Reworking a nanobody's grip on a tryptophan-centred site of an OB-fold domain

The landmark of this site is a tryptophan, the second of an adjacent pair, set on a strand among small and greasy residues where a binder can lay side chains against it. It belongs to the ChsH2 C-terminal OB-fold domain-containing protein from Actinomycetes, and the binder reviewed here is a nanobody, a single antibody domain that reaches its target mostly through three loops, CDR1 to CDR3. Structures and binding verdicts alike were computed, never measured. Both chains are numbered sequentially, so the nanobody numbers do not follow an antibody scheme.

Target sequence: MVGKVARDAATAEFFDGTARGELLLRRCHDGHLSSPYATACETCAAADLTATPAKGGGTVVSHAAAHRRDGTTLPLVIVELDEGPWWWSCVVGAEPHEVTTGARVRLHHERADGGSEAVPVFRLVAA
Starting binder sequence: QVQLVETGGGLVQAGGSLRLSCATSGFDFRGVDRGWYRQAPGKERELVASIDTRGNPNYADSVKGRFTISRDNAKNTISLEMNSLKPDDTAVYYCNIYFKYFPAFENWGQGTQVTVSS

The two are predicted to dock like this:
């Protein structure tokens, strides 16, 4: 169960994307893909970036268990998207011990309630 | 296990300086934005400074020009240099992640007490 998050001016476009089921990356003129918050291409420093949705596949590069106050446990991850950028998130539908470095994951979205923005989360890809 | 350990607090006279440090273990925080927070007695915890993965800082208006956040990805640490301290800066200071695109991480350290006497 993810918590609440609200948009601000800097994150509005990103959350318009998550409402459509997308994780919007930033693409430079040469086609390099950068993090959603990049103001310049992380590869070549070009400043003219456009939004493009990630395809949704990724690989776990780092993981930990978050032990929450309500007694639940959430696998926290950094996912390397197939496009290259890293993304901080969690894995849903799995226990922390089931999440390993190198595991394949697929993008999904969740929201805490109807007043919250949808956030990117990941599920393990079934073998 | 994820651990966040804040150090460097203490008692200081108004106008003085302190440098806080945050050691992190159990997870690789190089790929996430970080922040320093504070909580004074009877008040809500508030963000005072943040730093993105590229090293770009942002500050609450109340500390702008006096506080400097920095990060050292090789050591998985962040720091807060606090100058021109005021009694209103008295609080327990905490470090954690700061990520606008995902709900707040709820695992907090013990914090470090900063007390500024007039």
């Amino acid at each position: 169960m993810v918590g609440k998050v609200a948009r601000d001016a800097a994150t509005a476009e990103f959350f318009d994307g998550t409402a459509r089921g997308e994780l919007l990356l930033r693409r430079c003129h040469d086609g390099h893909l950068s993090s959603p918050y990049a103001t310049a291409c992380e590869t070549c420093a070009a400043a003219d970036l456009t939004a493009t949705p990630a395809k949704g596949g990724g690989t776990v590069v780092s993981h930990a268990a978050a032990h929450r106050r309500d007694g639940t446990t959430l696998p926290l991850v950094i996912v390397e998207l197939d496009e290259g950028p890293w993304w901080w998130s969690c894995v849903v539908g799995a226990e922390p011990h089931e999440v390993t470095t190198g595991a394949r994951v697929r993008l999904h979205h969740e929201r805490a309630d109807g007043g919250s923005e949808a956030v990117p989360v990941f599920r393990l890809v079934a073998a | 296990q994820v651990q966040l350990v804040e150090t460097g607090g203490g008692l200081v006279q108004a106008g003085g300086s302190l440098r806080l440090s945050c050691a992190t273990s159990g997870f690789d925080f190089r790929g996430v934005d970080r922040g320093w927070y504070r909580q004074a007695p009877g008040k809500e915890r508030e963000l005072v400074a943040s730093i993105d993965t590229r090293g770009n800082p942002n500050y609450a208006d109340s500390v702008k020009g006096r506080f400097t956040i920095s990060r050292d990805n090789a050591k998985n640490t962040i720091s807060l240099e606090m100058n021109s301290l005021k009694p209103d800066d008295t609080a327990v200071y905490y470090c954690n992640i700061y990520f606008k695109y995902f709900p707040a991480f709820e695992n907090w350290g013990q914090g470090t007490q900063v007390t500024v006497s007039s």

The tryptophan is W88, and its neighbour is W87. Around them lie target strand residues S62 to R68, L74 to I78, S89 and C90, the helix residues T11, F14 and F15, and the loop residue Y37. In the starting design, binder F27 in CDR1 sat against S62, H63, A64, L76, V77, I78 and W88, and V32 also met W88. From CDR3, I97, F99 and F102 converged on the same tryptophan, Y101 lay against T11, F14, Y37 and W87, and two charged residues made salt bridges: K100 with D8 and E106 with R68.

The first variant, F102G/F105I/E106D, changed three CDR3 positions of the starting design. F102 had covered W88, S89, C90 and V119, F105 had rested on L76, and E106 had paired with R68. Predicted verdict: improved binder, and it became the incumbent. G102 now only brushed V5 and V119, I105 stayed on L76, and D106 exchanged the salt bridge for a backbone-to-backbone hydrogen bond with R69. The whole pose moved: binder V2 gained contacts with A65 and A66, while K100 lost D8. A small glycine may have made room for that shift, but the contacts do not show which edit helped.

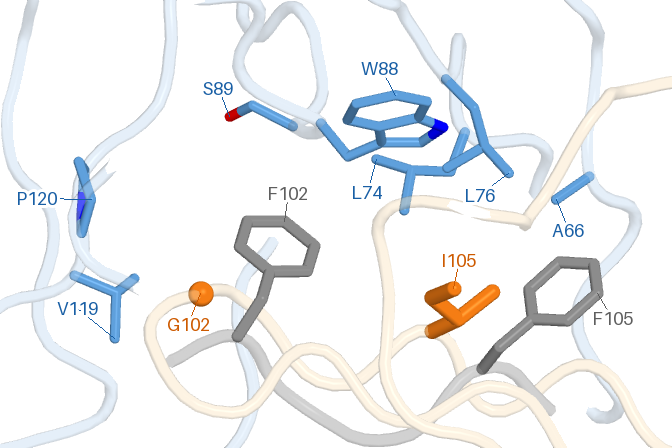
F102G and F105I beside target residues A66, L74, L76, W88, S89, V119 and P120, with the old side chains in gray, the new ones in orange and the target in blue. Only one of the repeated predictions is pictured each time, with dashes for its possible hydrogen bonds; the text goes by what most predictions agree on, which may be fewer bonds.

The second variant added T53S/F99L/N107V to this incumbent. T53, in CDR2, touched Y37; F99 lay on L76, W88 and S89; and the side chain of N107 hydrogen-bonded to the backbone of H67. Set against the incumbent, the variant was predicted to bind far weaker, and the incumbent stood. The model settled on no reliable placement for it, so there were no new contacts to read. The old contacts do not say which of the three edits was at fault, or whether the combination was.

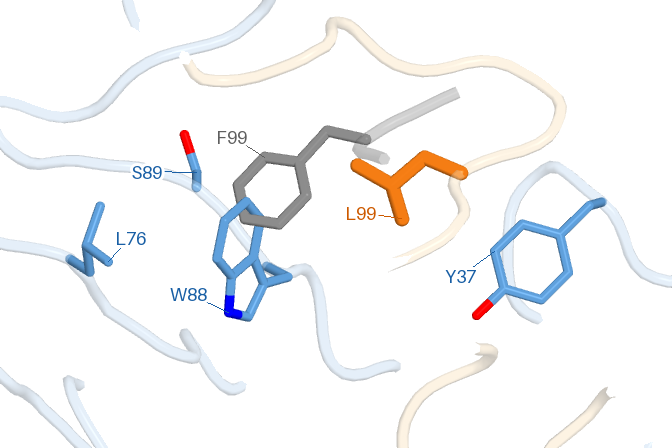
F99L beside target residues Y37, L76, W88 and S89.

The third variant was F27W/D28W/F99I. F27 still filled its patch from S62 to W88, D28 gave a backbone hydrogen bond to W88, and F99 touched L76, W88 and S89. With these edits the complex was modelled as much less stable, and the incumbent was kept. Again no trustworthy pose emerged. Tryptophan is larger than phenylalanine and may not have fitted the space F27 occupied, though the edits were not separated.

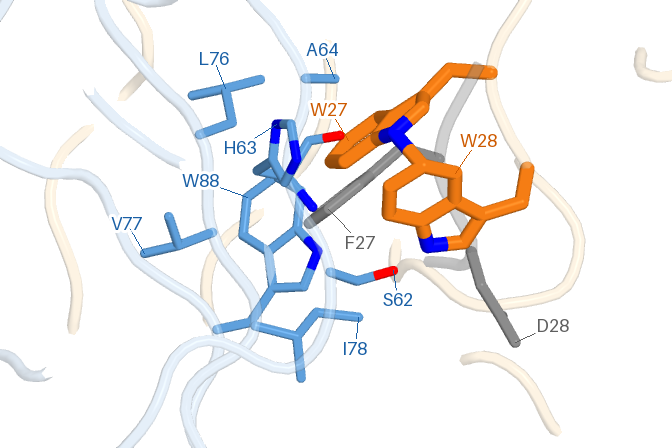
F27W and D28W beside target residues S62, H63, A64, L76, V77, I78 and W88.

The fourth variant, Y101E/D106F, changed two CDR3 residues. Y101 lay against T11, F14, P36, Y37 and W87, and D106 held its backbone-to-backbone hydrogen bond with R69. In this variant the binder's predicted hold on the target was much weaker, so the incumbent remained. Its position on the target could not be modelled with confidence. A likely contributor is the negative charge that glutamate brings into a largely aromatic pocket.

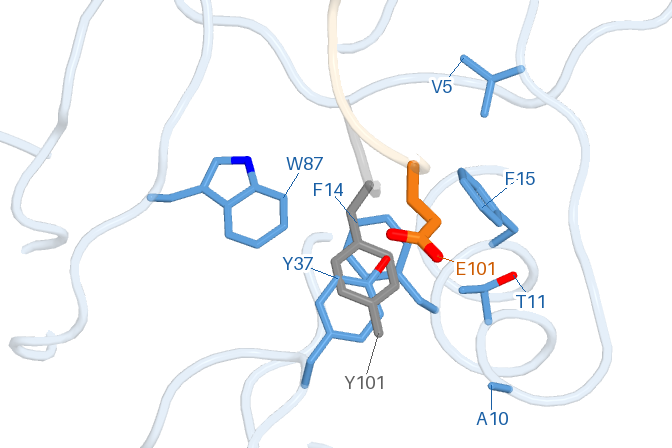
Y101E beside target residues V5, A10, T11, F14, F15, Y37 and W87.

The fifth variant, G26S/F27R/R30L, stayed within CDR1. G26 only grazed A64, F27 filled its seven-residue patch, and R30 lay on W88. Predicted binding after these edits was greatly reduced, tentatively, and the incumbent was unchanged. No dependable interface came out of the model. Arginine would put a positive charge where a neutral ring had met mostly nonpolar side chains, which probably counted against it.

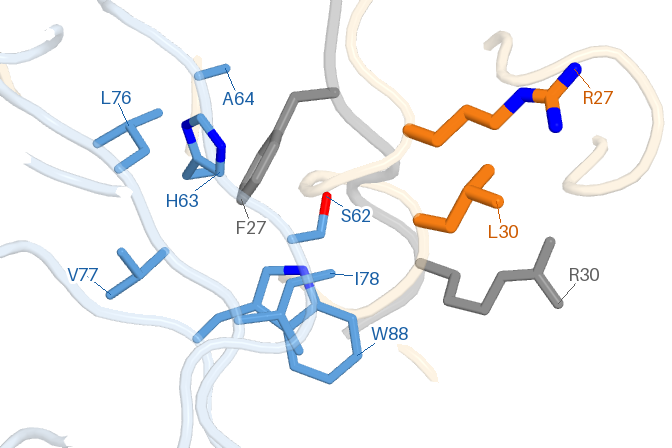
F27R and R30L, laid onto the earlier design's pose, beside target residues S62, H63, A64, L76, V77, I78 and W88.

The sixth variant combined F27V/G31H/T53Y/P103S. F27 had its usual patch, G31 skimmed Y37 and W88, T53 touched Y37, and P103 met target residues V2 and C90. Predicted verdict: a badly impaired binder, not carried forward. The modelled arrangement was too uncertain to interpret. Valine is smaller than phenylalanine and has no ring, so it may have left part of the F27 patch uncovered; the other three edits could also have contributed.

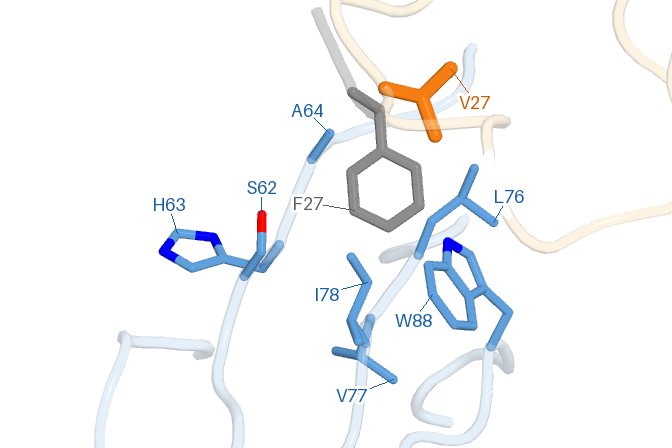
F27V, laid onto the earlier design's pose, beside target residues S62, H63, A64, L76, V77, I78 and W88.

The seventh variant was R30S/K100P/P103I/N107V. R30 lay on W88; K100 touched T11 and Y37 and gave a backbone hydrogen bond to Y37; P103 met target V2 and C90; and N107 hydrogen-bonded to the backbone of H67. Set against the incumbent, it was predicted to bind tighter, and it took over as incumbent. S30 kept only a slight touch on W88, but P100 lay on Y37, W87 and W88, I103 reached target V2, V5, F15 and V119, and V107 met A66. Nonpolar side chains against nonpolar surface plausibly outweighed the lost hydrogen bonds. N107V had also been part of the failed second variant, so its effect seems to depend on its surroundings.

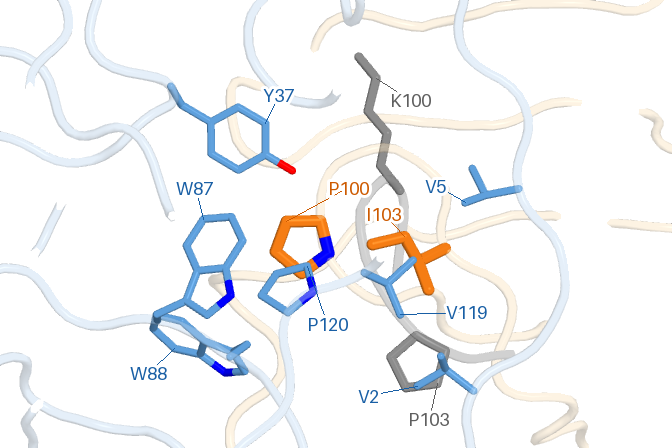
P103I and K100P, with the old binder laid onto the new pose, beside target residues V2, V5, Y37, W87, W88, V119 and P120.

The eighth variant made V32L/Y101I/D106Y on this new incumbent. V32 touched W88. Y101 now lay on T11, F14, F15, P36, Y37 and W87, with its side chain hydrogen-bonded to the backbone of P36, and D106 had added a salt bridge to its backbone bond with R69. With these edits the complex was modelled as much less stable, and they were dropped. L32 stayed on W88, I101 lost T11 and P36, and Y106 merely brushed R68. Tyrosine carries no negative charge to pair with R69, one probable cost among several.

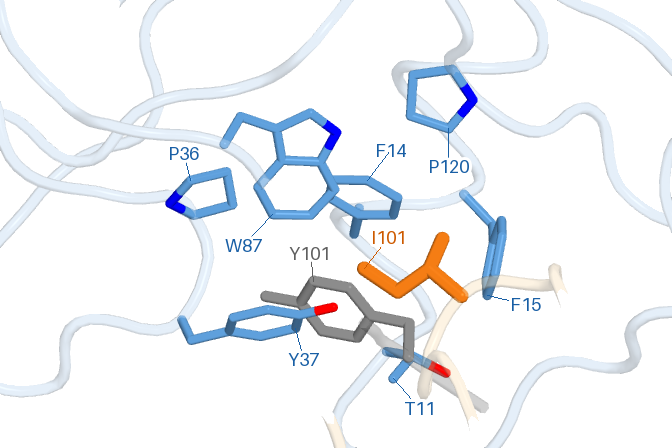
Y101I beside target residues T11, F14, F15, P36, Y37, W87 and P120.

The ninth variant was G31V/D33V/P100V. G31 came close to W88 without much contact, D33 had no lasting contact with the target, and P100 covered Y37, W87 and W88. The binder's predicted hold on the target was much weaker, and the incumbent stayed. The model gave no reliable pose. Since valine and proline are both nonpolar, polarity does not explain the drop, and the contacts leave its cause open.

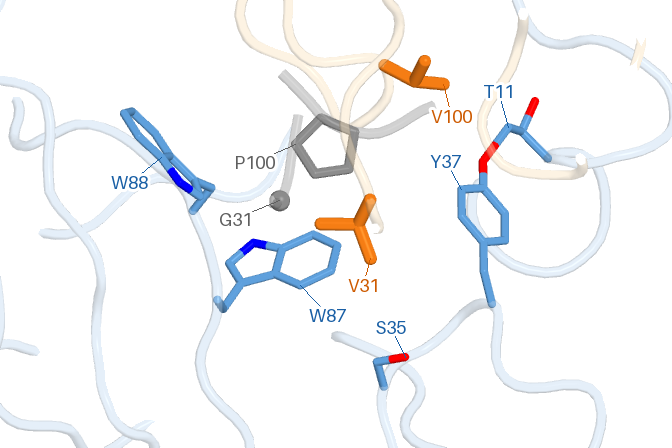
P100V and G31V beside target residues T11, S35, Y37, W87 and W88.

The tenth variant, D33N/R54K/D106N, made three conservative-looking changes. D33 still lacked a stable contact, the R54 side chain hydrogen-bonded to the backbone of Y37, and D106 held R69 by salt bridge and backbone bond. Predicted binding was reduced, tentatively, by a plain rather than a large margin, and the incumbent stayed. K54 and N106 made only glancing contacts, with Y37 and with R68 and R69 respectively. Asparagine is neutral, so the charge pairing with R69 was gone, which probably mattered.

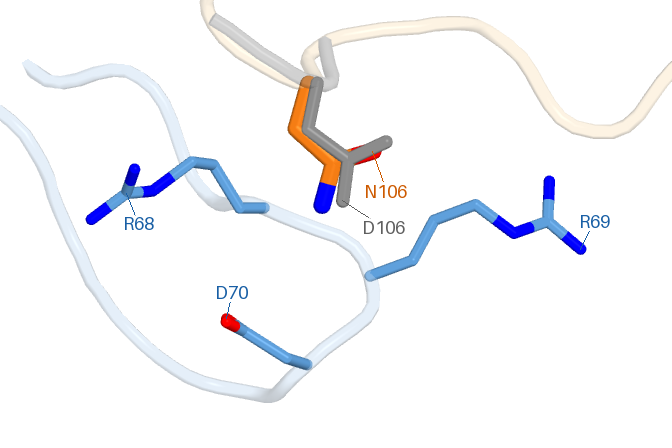
D106N beside target residues R68, R69 and D70.

The eleventh variant was T53S/F99L/Y101F. T53 rested on Y37, F99 spanned target V2, L76, W88, S89 and C90, and Y101 had its six packing partners and the hydrogen bond to P36. Predicted verdict: improved binder, and the new incumbent. S53 just reached Y37, L99 kept only S89, and F101 lost the hydrogen bond but held all six partners. The aromatic ring at 101 may therefore matter more than its hydroxyl. The thinner contacts at 53 and 99 do not account for the gain, and both of those edits had also been in the failed second variant.

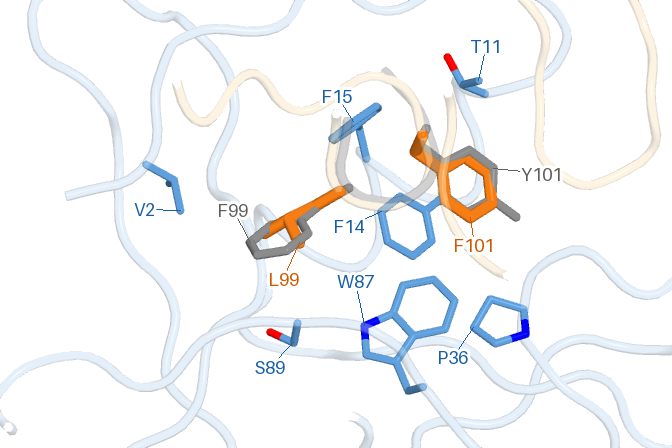
Y101F and F99L beside target residues V2, T11, F14, F15, P36, W87 and S89.

The twelfth variant, V32W/R54W/V107F, brought in three large aromatics. V32 touched W88, R54 packed on Y37 and hydrogen-bonded to its backbone, and V107 sat on A66. Set against the incumbent, it was predicted to bind far weaker, and it was set aside. W32 spread over L76, W88 and S89, W54 kept Y37 without the hydrogen bond, and F107 covered A66, H67 and R68. Meanwhile D28 lost its bond to W88 and D106 its bond to R69. The added bulk may have pushed these neighbours out of place.

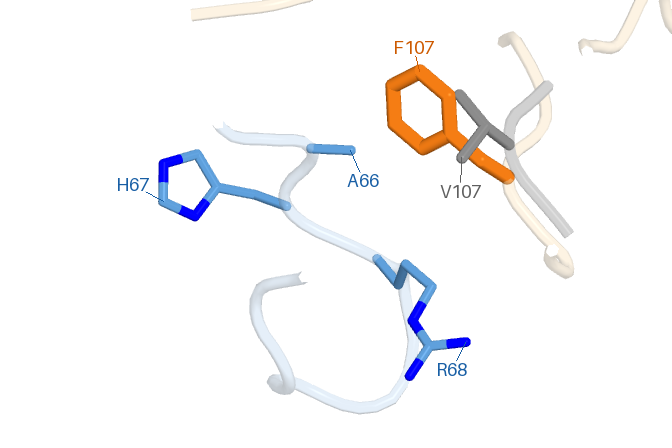
V107F beside target residues A66, H67 and R68.

The thirteenth variant was F27M/L99F/I105F. F27 touched S62, H63, A64, L76, V77 and I78; L99 touched S89; and I105 lay on L74 and gave a backbone hydrogen bond to R68. With these edits the complex was modelled as much less stable, and the incumbent held. F99 and F105 gained contacts, but M27 lost S62 and H63, P100 lost W88, and I103 lost V5 and F15. Methionine has no ring to replace that of F27, which may be part of the cost.

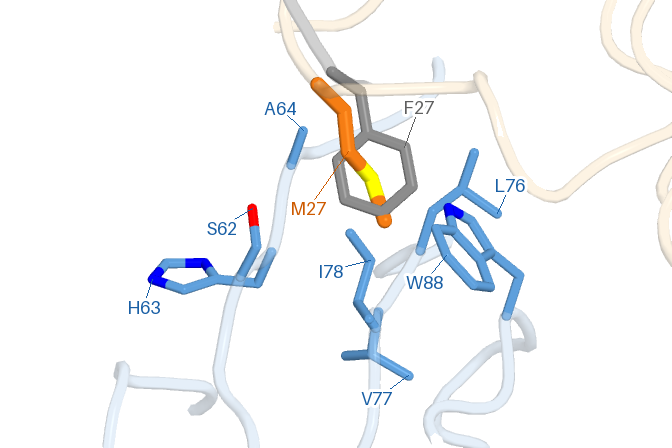
F27M beside target residues S62, H63, A64, L76, V77, I78 and W88.

The fourteenth variant, L99F/F101Y/D106E/V107N, returned two positions to earlier incumbents' residues and two to the starting design's, all four matching the start. L99 met S89, F101 its six partners, D106 the backbone of R69, and V107 A66. The binder's predicted hold was much weaker, and the incumbent stayed. Y101 regained its hydrogen bond to P36, E106 bonded to R68 through its backbone, and N107 engaged R69, while I103 lost V5 and F15. On contacts alone this looks no poorer, so the size of the drop is unexplained.

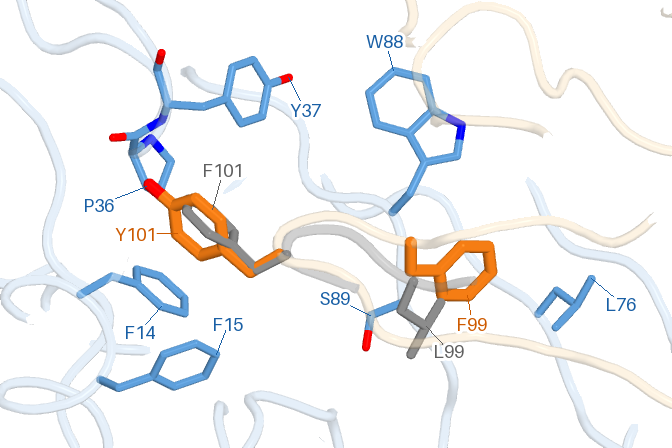
F101Y and L99F beside target residues F14, F15, P36, Y37, L76, W88 and S89.

The fifteenth variant was F29A/A104P. F29, in CDR1, lay on L76, and A104, in CDR3, packed on G3 and shared a backbone-to-backbone hydrogen bond with it. Predicted binding was improved, tentatively, and this became the incumbent. A29 hardly met W88, while P104 kept the G3 contacts and added K4. F27 gained W88 and lost S62, and D52 reached Y37. Proline's larger nonpolar surface may have helped at 104, but the two edits were not tested apart.

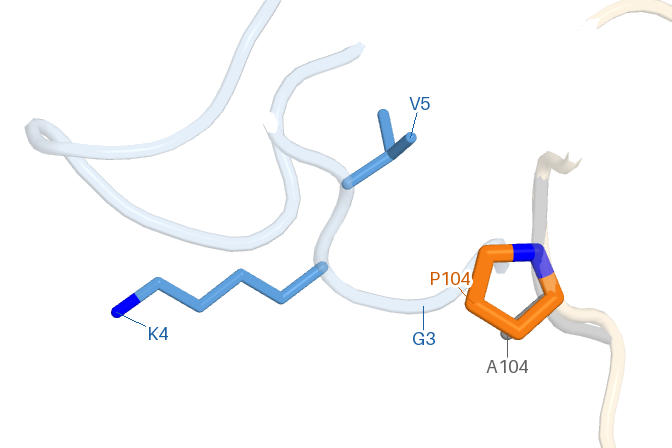
A104P beside target residues G3, K4 and V5.

The sixteenth variant carried R54G/L99F/D106E. R54 packed on Y37 and hydrogen-bonded to its backbone, L99 touched S89, and D106 held R69 by salt bridge and backbone bond. Predicted verdict: a badly impaired binder, and the incumbent stayed. G54 made no lasting contact, F99 covered L76, S89 and C90, and E106 kept the backbone bond but not the salt bridge. Glycine has no side chain with which to hold Y37, a probable part of the loss.

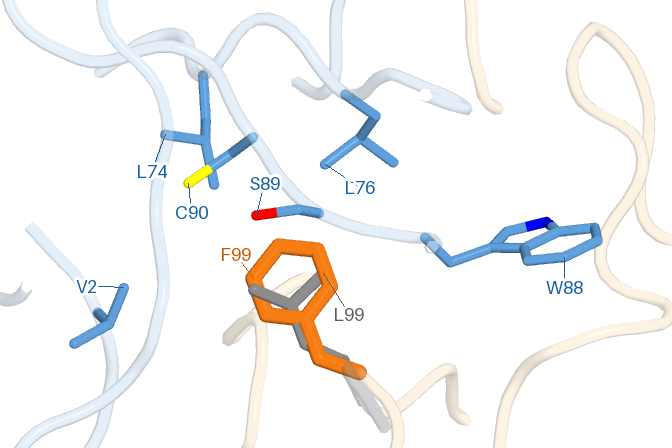
L99F beside target residues V2, L74, L76, W88, S89 and C90.

The seventeenth variant was D28Y/P100A/F101Y. D28 gave its backbone bond to W88, P100 covered Y37, W87 and W88, and F101 had its six partners plus a backbone hydrogen bond to Y37. Set against the incumbent, it was predicted to bind far weaker, and it was not adopted. Y28 scarcely reached I78, A100 kept only W87, and Y101 kept only T11, F14 and W87. D33, D52 and S53 all lost Y37. Alanine offers less surface than proline, which may have loosened the hold on Y37.

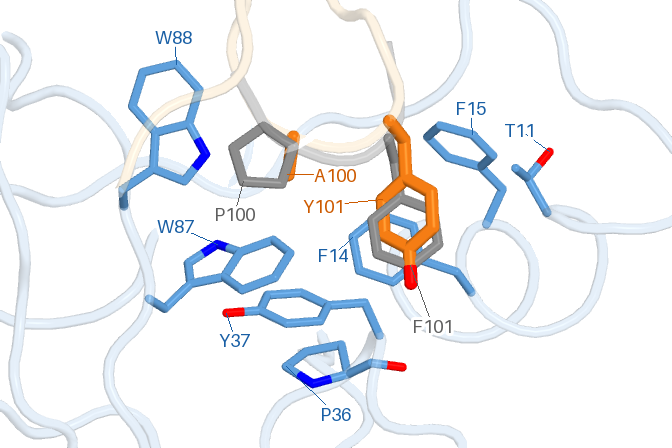
F101Y and P100A beside target residues T11, F14, F15, P36, Y37, W87 and W88.

The best design overall was therefore the F29A/A104P variant, predicted to bind far better than the starting design.

Final binder sequence: QVQLVETGGGLVQAGGSLRLSCATSGFDASGVDRGWYRQAPGKERELVASIDSRGNPNYADSVKGRFTISRDNAKNTISLEMNSLKPDDTAVYYCNIYLPFGIPIDVWGQGTQVTVSS

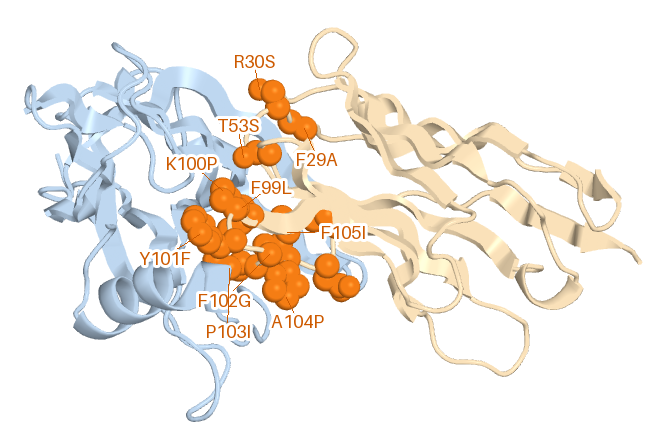
The whole final complex, with the target in pale blue, the binder in pale orange and the side chains that differ from the start as orange spheres.

Taken together, the predictions favor a binder that meets this target with a ring at 27, a ring at 101 and an acid at 106. Position 27 wants phenylalanine against H63, A64, L76, V77, I78 and W88; variants with tryptophan, arginine, valine or methionine there all fell far behind, though always with other edits. Position 101 wants an aromatic residue among T11, F14, F15, P36, Y37 and W87. Phenylalanine arrived in a winning set, and both variants that restored tyrosine lost, again in company; glutamate and isoleucine also sat in losing sets. Position 106 favors aspartate facing R69. Neutral replacements all came with losses, and glutamate, though charged, did no better when it returned.

Around these, the predictions favor compact nonpolar side chains: valine at 32 on W88, proline at 100 on Y37 and the tryptophans, isoleucine at 103 on V2, V5 and V119, proline at 104 by G3 and K4, and valine at 107 on A66. Leucine at 99 also looks preferable to phenylalanine in the later designs, although its contacts do not explain why. Arginine at 54 is worth keeping for its hold on Y37, since lysine, tryptophan and glycine all appeared in weaker variants. What to avoid is charge in the pockets around 27 and 101, extra bulk at 32 and 107, and judging an edit by its contact list alone: several variants gained contacts and were still predicted to bind worse. Because nearly every edit travelled with others, single changes to the final design would be the clearest next test.